Side-chain changes in a nanobody against a Eubacteriales nucleotidyltransferase domain protein

Target, a nucleotidyltransferase domain-containing protein from Eubacteriales: MIDIPSIYQERLLAVYEHFKALDLGEYEVYLFGSYAKREIKSTSDIDLLILLERPLTPKEAKMLRMDLREDYEEKIHYTYEVDVKIYNKARFYELASKLSFESEITKYMLPLKEAVCGE

Starting nanobody: QVQLQESGGGLVQPGGSLRLSCAASGRTDSIIDMSWFRQAPGKEREFVATAYWNSDATFYADSVQGRFTVSRDNAKNTVYLQMNSLKPEDTAVYYCAIKRQVTPYPSEKYWGQGTQVTVSS

Structure prediction before any mutation:
């Protein structure tokens, strides 16, 4: 588990366990934003990057974002969100090869499993 | 497509214990988790506990941590809630919920009809 206060560790673990139970085909999930930087405030979003061999449809992407948000909100009653960005993996790294949003988060992003389990 | 049946509610004195059960039937493949929620009169439904189906992870609301234990029996598609050191504020209708994966969508959620727990002297 990354070194953050236990209340935020619990939030991250809940998201990880829900995500681990899903079957999305070939994909990778990364943590970025304030959680990955360990600069968390009580209202901070949990920022997730999903890299797929192919993208989800817009409808599927919306359903996934809402499912993660609902699961989290139901369990912990917070006013913040689980924010999910979804890319085709090759396209993401193409964008990250230039000075960009993608290049910036690549500098510090963590695989979600590593952030939770140290694996 | 999923039916949930709670049982084990009743009247108990403060400090007492109860064990709730919830059995799932119908479409029970690809379970993500089973959870307990409760709703006291005049209050919103609130989370109590979750058991994940394919790991040993559990989560509890702060108000029940250390007093309640959630567990599961995958062979019976059943989740349990052991409630110890019960208090009047635990009085509520307790609901079971199940989440299952629906590919490609993340999940579907189903609710039971609830079982009453009353804690009073």
């Amino acid at each position: 588990m990354i070194d953050i206060p236990s209340i935020y560790q619990e939030r991250l673990l809940a998201v990880y366990e829900h995500f681990k139970a899903l079957d999305l085909g070939e994909y990778e999930v990364y943590l970025f934003g304030s959680y990955a930087k360990r600069e968390i405030k009580s209202t901070s979003d949990i920022d997730l990057l999903i890299l797929l061999e192919r993208p989800l449809t817009p409808k599927e992407a919306k359903m996934l974002r809402m499912d993660l948000r609902e699961d989290y909100e139901e369990k912990i009653h917070y006013t913040y969100e689980v924010d999910v960005k979804i890319y085709n993996k090759a396209r993401f790294y193409e964008l990250a090869s230039k000075l960009s949003f993608e290049s910036e988060i690549t500098k510090y992003m963590l695989p979600l499993k590593e952030a939770v389990c140290g694996e | 497509q999923v039916q949930l049946q709670e049982s084990g509610g009743g009247l108990v004195q403060p400090g007492g214990s109860l064990r709730l059960s919830c059995a799932a039937s119908g479409r029970t493949d690809s379970i993500i988790d089973m959870s307990w929620f409760r709703q006291a009169p005049g209050k919103e439904r609130e989370f109590v506990a979750t058991a994940y189906w394919n790991s040993d992870a559990t989560f509890y609301a702060d108000s029940v941590q250390g007093r309640f234990t959630v567990s599961r029996d995958n062979a019976k598609n059943t989740v349990y809630l052991q409630m110890n050191s019960l208090k009047p504020e635990d009085t509520a209708v307790y609901y079971c919920a199940i989440k299952r994966q629906v590919t490609p969508y993340p999940s579907e959620k189903y609710w039971g009809q609830g079982t009453q727990v009353t804690v009073s002297s």

The site was largely helical, with an acidic face broken by hydrophobic patches and the target's K75. The nanobody's CDR2 lay against the target's A14, E17 and K75, while CDR3 reached L22, D23, M63, D67, D71 and E74. I32 and D33 of CDR1 met the target's A21 and K75, and framework residues F37 and F47 rested on its E74–K75 stretch.

All structures and binding effects here were computed, and none was measured. Numbering is sequential along each chain and follows no antibody scheme. Every change was in the nanobody, and each variant was built on the baseline, the best design up to that point.

When it came to F59W/K99L/Y105L, predicted binding got much worse. No reliable pose emerged, so only the old contacts offer clues. In CDR3, K99 had formed salt bridges with the target's D71 and E74, which leucine cannot do, and Y105 had leaned on M63. Tryptophan may also have been too large for CDR2's place against the target's A14 and E17.

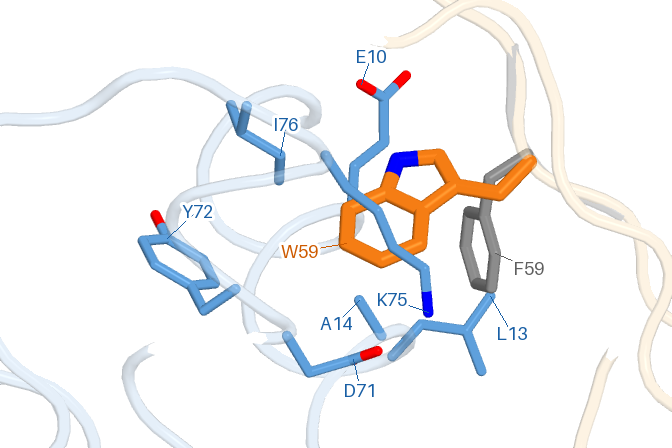
F59W overlaid on the earlier pose near target A14 and K75, with the old side chain gray, the new one orange and target residues blue. Only one of the repeated predictions is pictured each time, with dashes for its possible hydrogen bonds; the text follows the consensus of the predictions, so the two can differ.

For T103K/S107Y/K109T, the model expected binding to fall sharply, and it could not settle on a pose. T103 had no steady partner, but its CDR3 neighbours did: S107 hydrogen-bonded to the target's D67, and K109 paired with E74. A bulky ring and a short neutral side chain were probably poor substitutes.

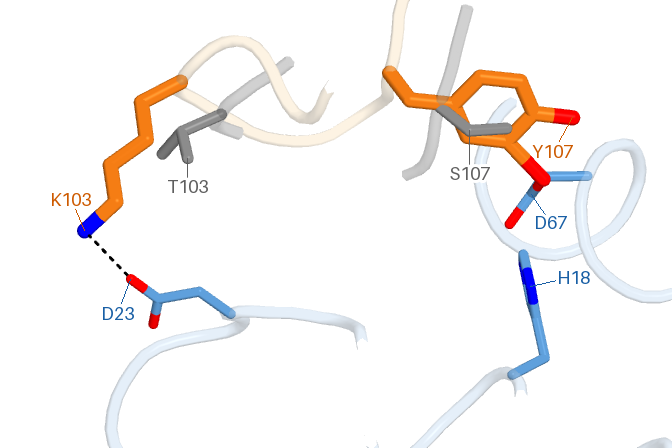
S107Y and T103K with target H18, D23 and D67.

In comparison to the baseline, Y52F/S55V/K109Y showed a large loss of predicted affinity, with no dependable pose. Y52 had hydrogen-bonded to the target's K75, and S55 to E17. Phenylalanine and valine lack the necessary hydroxyls, and tyrosine at 109 offers E74 no charge, so any of these changes could have contributed.

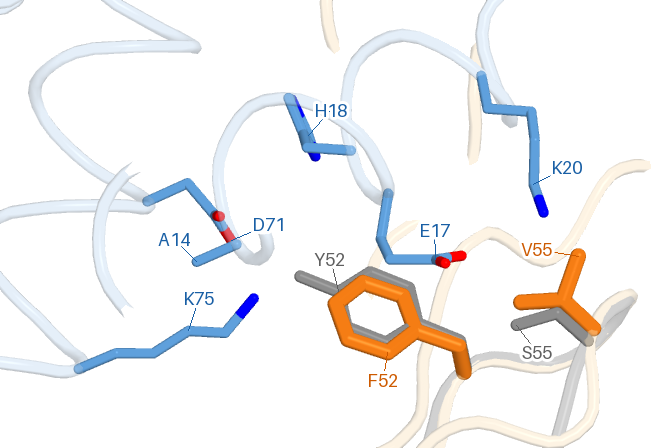
Y52F and S55V overlaid on the earlier pose near target E17 and K75.

Given Y52I/K99V/Y105W, the variant was expected to fall far short of the baseline. Its placement was unresolved. Branched hydrocarbons at 52 and 99 could replace neither the hydrogen bond to the target's K75 nor the salt bridges to D71 and E74. How tryptophan suited the target's M63 remained unknown.

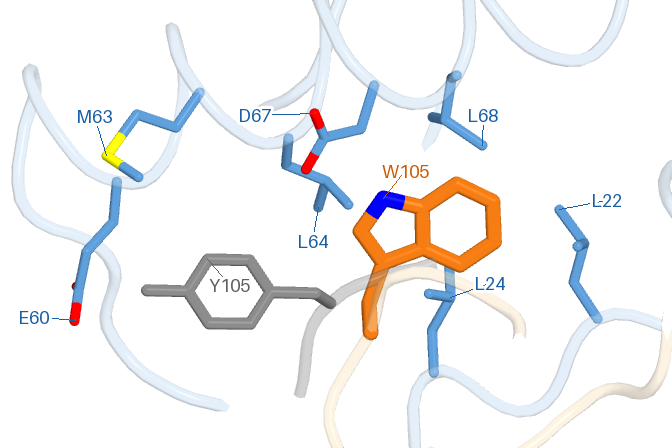
Y105W with target L22, M63 and L64.

With T50Q/A57K/K109R, the nanobody was predicted to hold the target much less firmly, and no convincing complex formed. T50 and A57 had fitted against the target's K75 and E17, where longer side chains may have crowded CDR2. Arginine kept the charge facing E74, though perhaps with a different geometry.

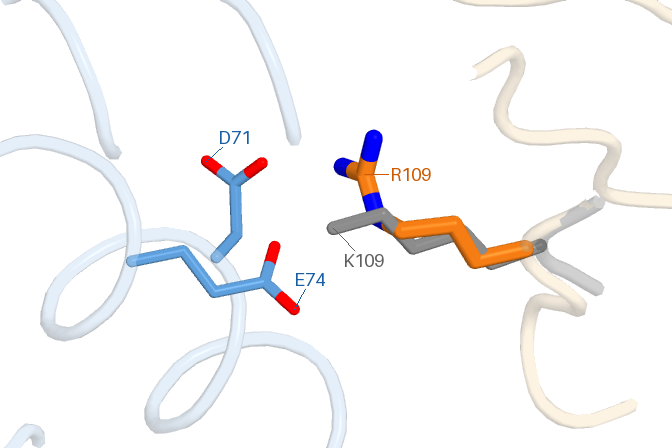
K109R overlaid on the earlier pose beside target D71 and E74.

For the I32E/P104F/S107A variant, computed affinity fell steeply, leaving no trustworthy pose. Glutamate put a charge where I32 had met the target's nonpolar A21, and alanine removed the hydroxyl that bonded to D67. P104 had only grazed the target's E60, but may have helped shape the loop.

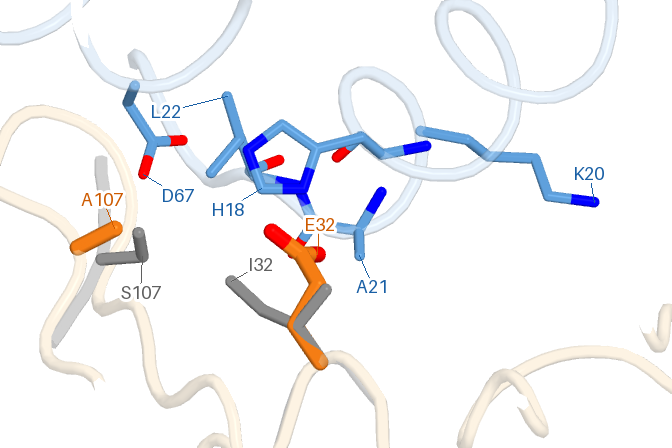
I32E and S107A overlaid on the earlier pose near target A21 and D67.

As for Y52A/S55L/Y105G, modelled binding got far worse and the pose was undefined. The changes removed the aromatic rings lying on the target's E17 and M63, along with the hydroxyls that bonded to K75 and E17. Glycine may also have loosened CDR3.

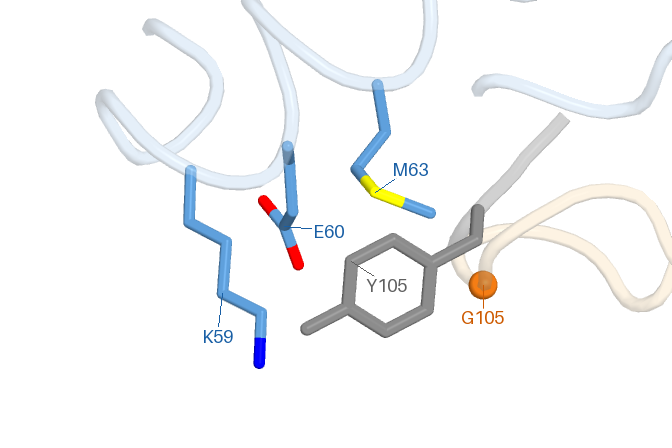
Y105G overlaid on the earlier pose near target E60 and M63.

For A57T/F59M/Y105R, the model expected binding to hold about level. T57 kept contact with the target's E17, added a hydrogen bond to it and reached L13. M59 stayed on the target's A14 and traded E17 for E10, while R105 only brushed M63. Gains and losses may have cancelled, and the starting design remained the baseline.

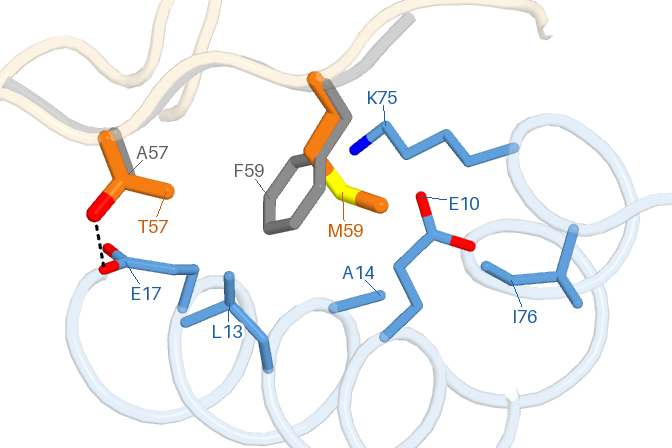
F59M and A57T with target E10, L13, A14 and E17.

Against the baseline, T103N/S107Y/K109N showed a large drop in predicted affinity, without a credible pose. Tyrosine again displaced the small serine at the target's D67, and asparagine could not form a salt bridge with E74. Position 103 had no steady contact to lose, making the other changes likelier causes.

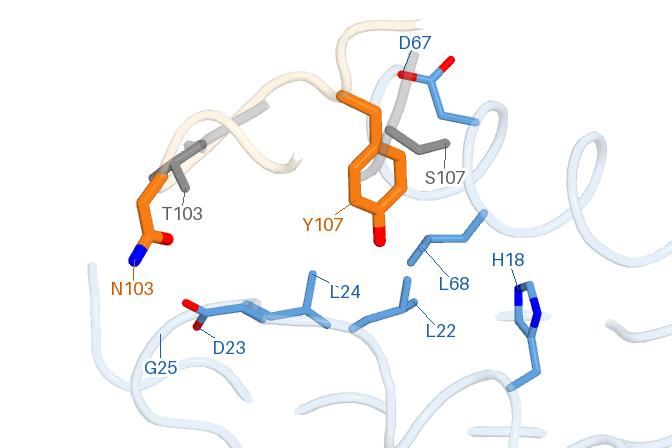
S107Y and T103N with target D23 and D67.

Given Q101P/T103S/P106F, the variant was expected to surpass the baseline. F106 covered the target's M63, as proline had, and extended to D67, while the unchanged Y105 gained the target's L56. P101 gave up glutamine's contact with L22 and its hydrogen bond to the D23 backbone, and S103 had no steady partner. Better seating of CDR3 may have outweighed those losses. This variant became the baseline.

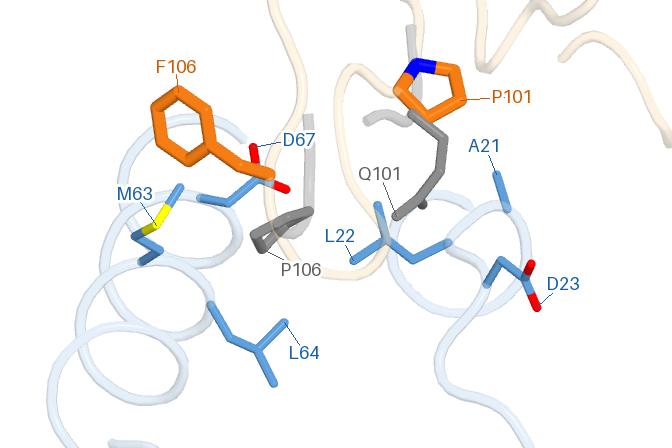
P106F and Q101P with target L22, D23, M63 and D67.

With S55V/F59E/F106Y, the nanobody's predicted hold was much weaker, and its pose could not be established. F59 had by now settled against the target's E10, K75 and I76, so glutamate probably sacrificed nonpolar contact and brought a like charge near E10. Valine removed the hydrogen bond to the target's E17, while tyrosine added a hydroxyl near M63 and D67.

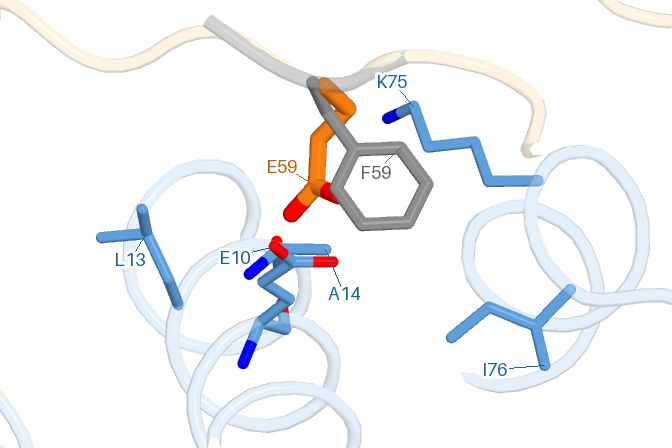
F59E overlaid on the earlier pose near target E10, K75 and I76.

For the T50K/S55N/K109R variant, computed affinity fell a long way, with no secure pose. Lysine at 50 would have faced the target's own K75, a plausible repulsion. Asparagine and arginine could in principle still pair with the target's E17 and E74, but both are larger than the residues they replaced.

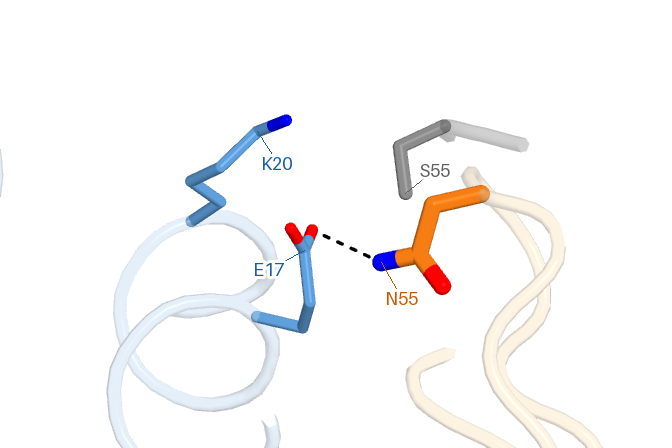
S55N with target E17 and K20.

When it came to S55T/A57V/V102A, predicted binding got better. T55 lay against the target's L13 and E17 in place of serine's hydrogen bond, and V57 moved from E17 to E10 and L13. The nanobody's Y52 and F59 picked up the target's A14 while losing E17 and I76, respectively, and P101 reached A21. Position 102 stayed out of steady contact. Small branched side chains seemed to fill the space along this helix better, and all three changes were carried forward.

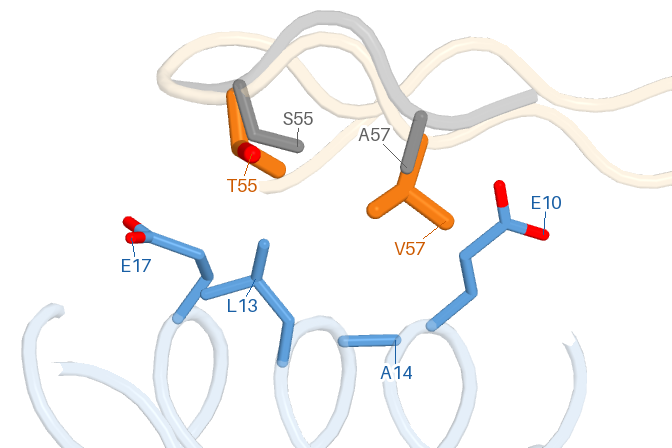
A57V and S55T near target E10, L13 and E17, with the old binder overlaid on the new pose.

For P101R/P104N/F106S, the model expected binding to rise. R101 lay along the target's L22 and D23, where proline had touched A21. Its charge may suit this acidic surface, although no salt bridge appeared. N104 stayed against the target's D23 without proline's backbone hydrogen bond, and S106 only skimmed L22, M63 and D67, so a ring at 106 was dispensable here.

CDR2 adjusted too: Y52 and V57 regained the target's E17 and T55 hydrogen-bonded to it, while T55 left L13 and V57 left E10. No single change could be credited, and the set became the new baseline.

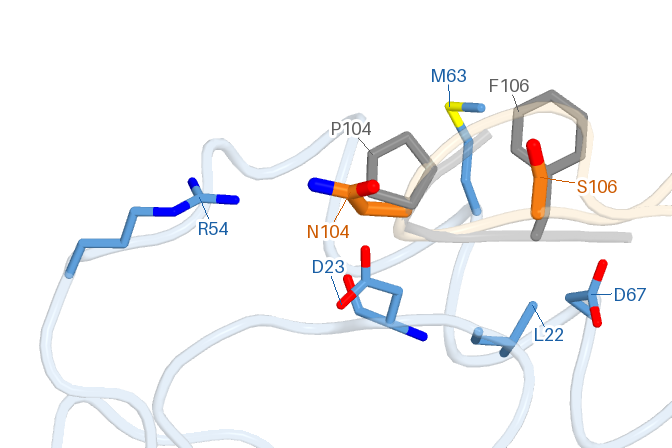
P104N and F106S with target D23, M63 and D67.

In comparison to that baseline, R101Q/N104P/S107T showed a large loss of predicted affinity. Q101 kept the target's L22 and D23 and bonded to the D23 backbone, while P104 moved from D23 to R54. T107 retained a hydrogen bond to the target's D67 but lost the one serine had made through its backbone. The nanobody's I32, V57 and F59 lost H18, L13 and E10, respectively, suggesting a wider disturbance, although Y52 gained H18 and Y105 gained R54.

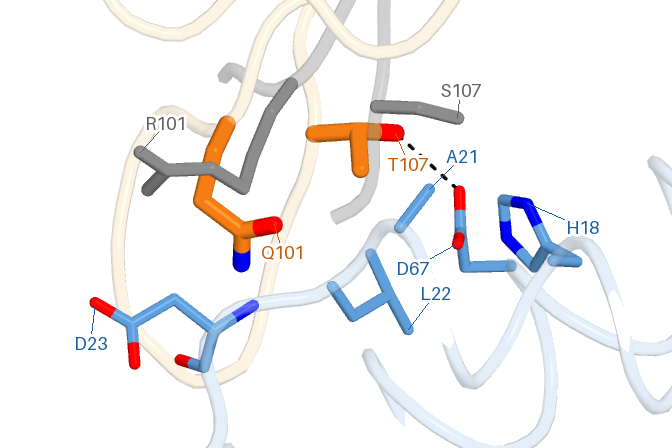
R101Q and S107T with target L22, D23 and D67.

Given V57A/R101Q/N104P, the variant was expected to fall well short of the baseline. A57 touched the target's E17 but no longer L13. Q101 met L22 and bonded to the D23 backbone, P104 made only glancing contact around D23, and Y105 again reached the target's R54. Sharing R101Q/N104P with the previous variant, it pointed to the value of arginine and asparagine there without separating them.

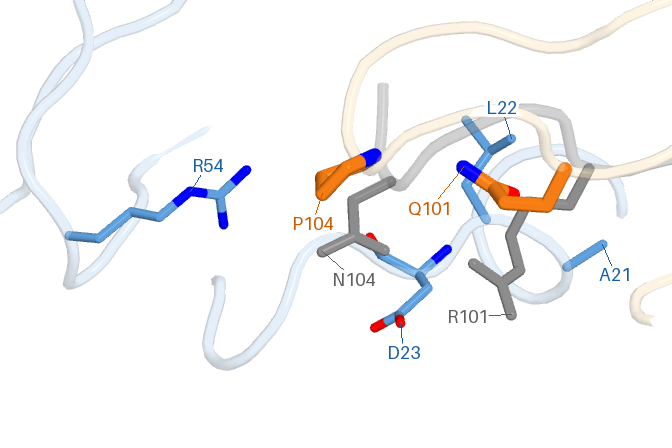
R101Q and N104P with target L22, D23 and R54.

With D33S/T55A/S106G, the nanobody was predicted to grip much less firmly. Serine at 33 escaped the like charge of the target's D71 but lost the salt bridge to K75, and Y52's hydrogen bond to that lysine went too. A55 let go of the target's E17, N104 left D23, and G106 remained marginal. The lost polar contacts probably outweighed any relief from repulsion.

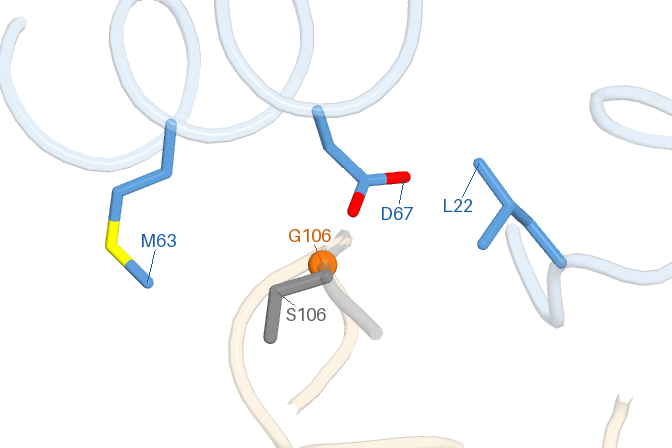
S106G with target L22, M63 and D67.

For the V57K/Y105F/S107N variant, computed affinity fell heavily and the pose shifted. K57 left the target's L13 and E17 for A21 and the K20 backbone, Y52 slid from E17 to A21, and I32 lost H18 and A21. Y105 had nestled among the target's L24, L56, E60 and L64, whereas phenylalanine kept only E60. N107 still bonded to the target's D67 but lost the backbone interaction. The shift made it hard to blame the missing tyrosine hydroxyl itself.

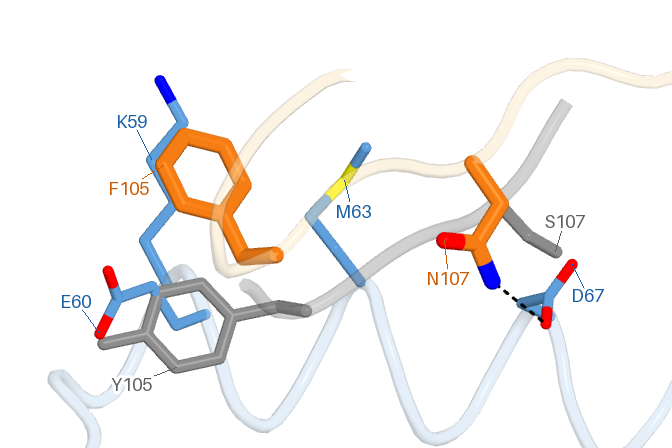
Y105F and S107N near target E60, M63 and D67, with the old binder overlaid on the new pose.

As for F59R/Y105T/S106Q, predicted binding got far worse, and no firm pose was found. Arginine replaced a ring spanning the target's E10, A14, K75 and I76, bringing a positive charge near K75. Threonine was probably too short to fill Y105's place among the target's leucines, and glutamine added bulk at a marginal contact.

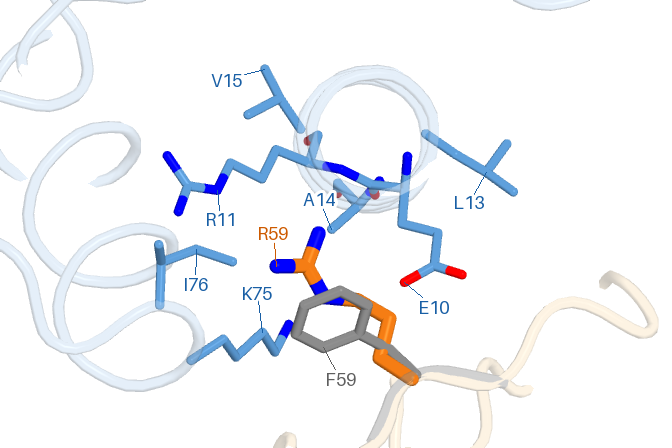
F59R overlaid on the earlier pose near target E10, A14, K75 and I76.

The best design overall was the one reached with P101R/P104N/F106S. It differed from the start by S55T/A57V/Q101R/V102A/T103S/P104N/P106S and was predicted to bind far better, with a confidently modelled interface.

Final nanobody: QVQLQESGGGLVQPGGSLRLSCAASGRTDSIIDMSWFRQAPGKEREFVATAYWNTDVTFYADSVQGRFTVSRDNAKNTVYLQMNSLKPEDTAVYYCAIKRRASNYSSEKYWGQGTQVTVSS

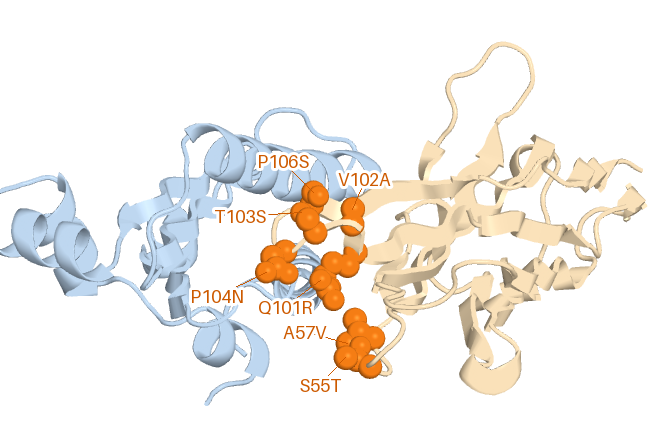
The final complex, with the target pale blue, the nanobody pale orange and side chains that differ from the start as orange spheres.

The predictions favored a binder that meets this target's charges with well-placed partners, although changes always came in groups and each residue's role is an inference. Lysines at 99 and 109 served the target's D71 and E74, and a small serine at 107 bonded to D67. The target's K75 was held by the nanobody's D33 and Y52, with T50 and F47 alongside.

Around these, the predictions favored close nonpolar fit: I32 on the target's H18 and A21, F59 between A14 and I76, and Y105 among L24, L56 and L64. Small branched residues suited the target's L13 and E17, with threonine at 55 supplying a hydroxyl and valine at 57 the hydrocarbon. R101 and N104 suited the loop around the target's D23, while 102, 103 and 106 could stay small.

The predictions argued against stripping the polar partners from the target's K75, D71 or E74, against enlarging 50 or 107, and against lysine at 57 or a charge at 59. Even the conservative K109R appeared only in variants predicted to bind much worse.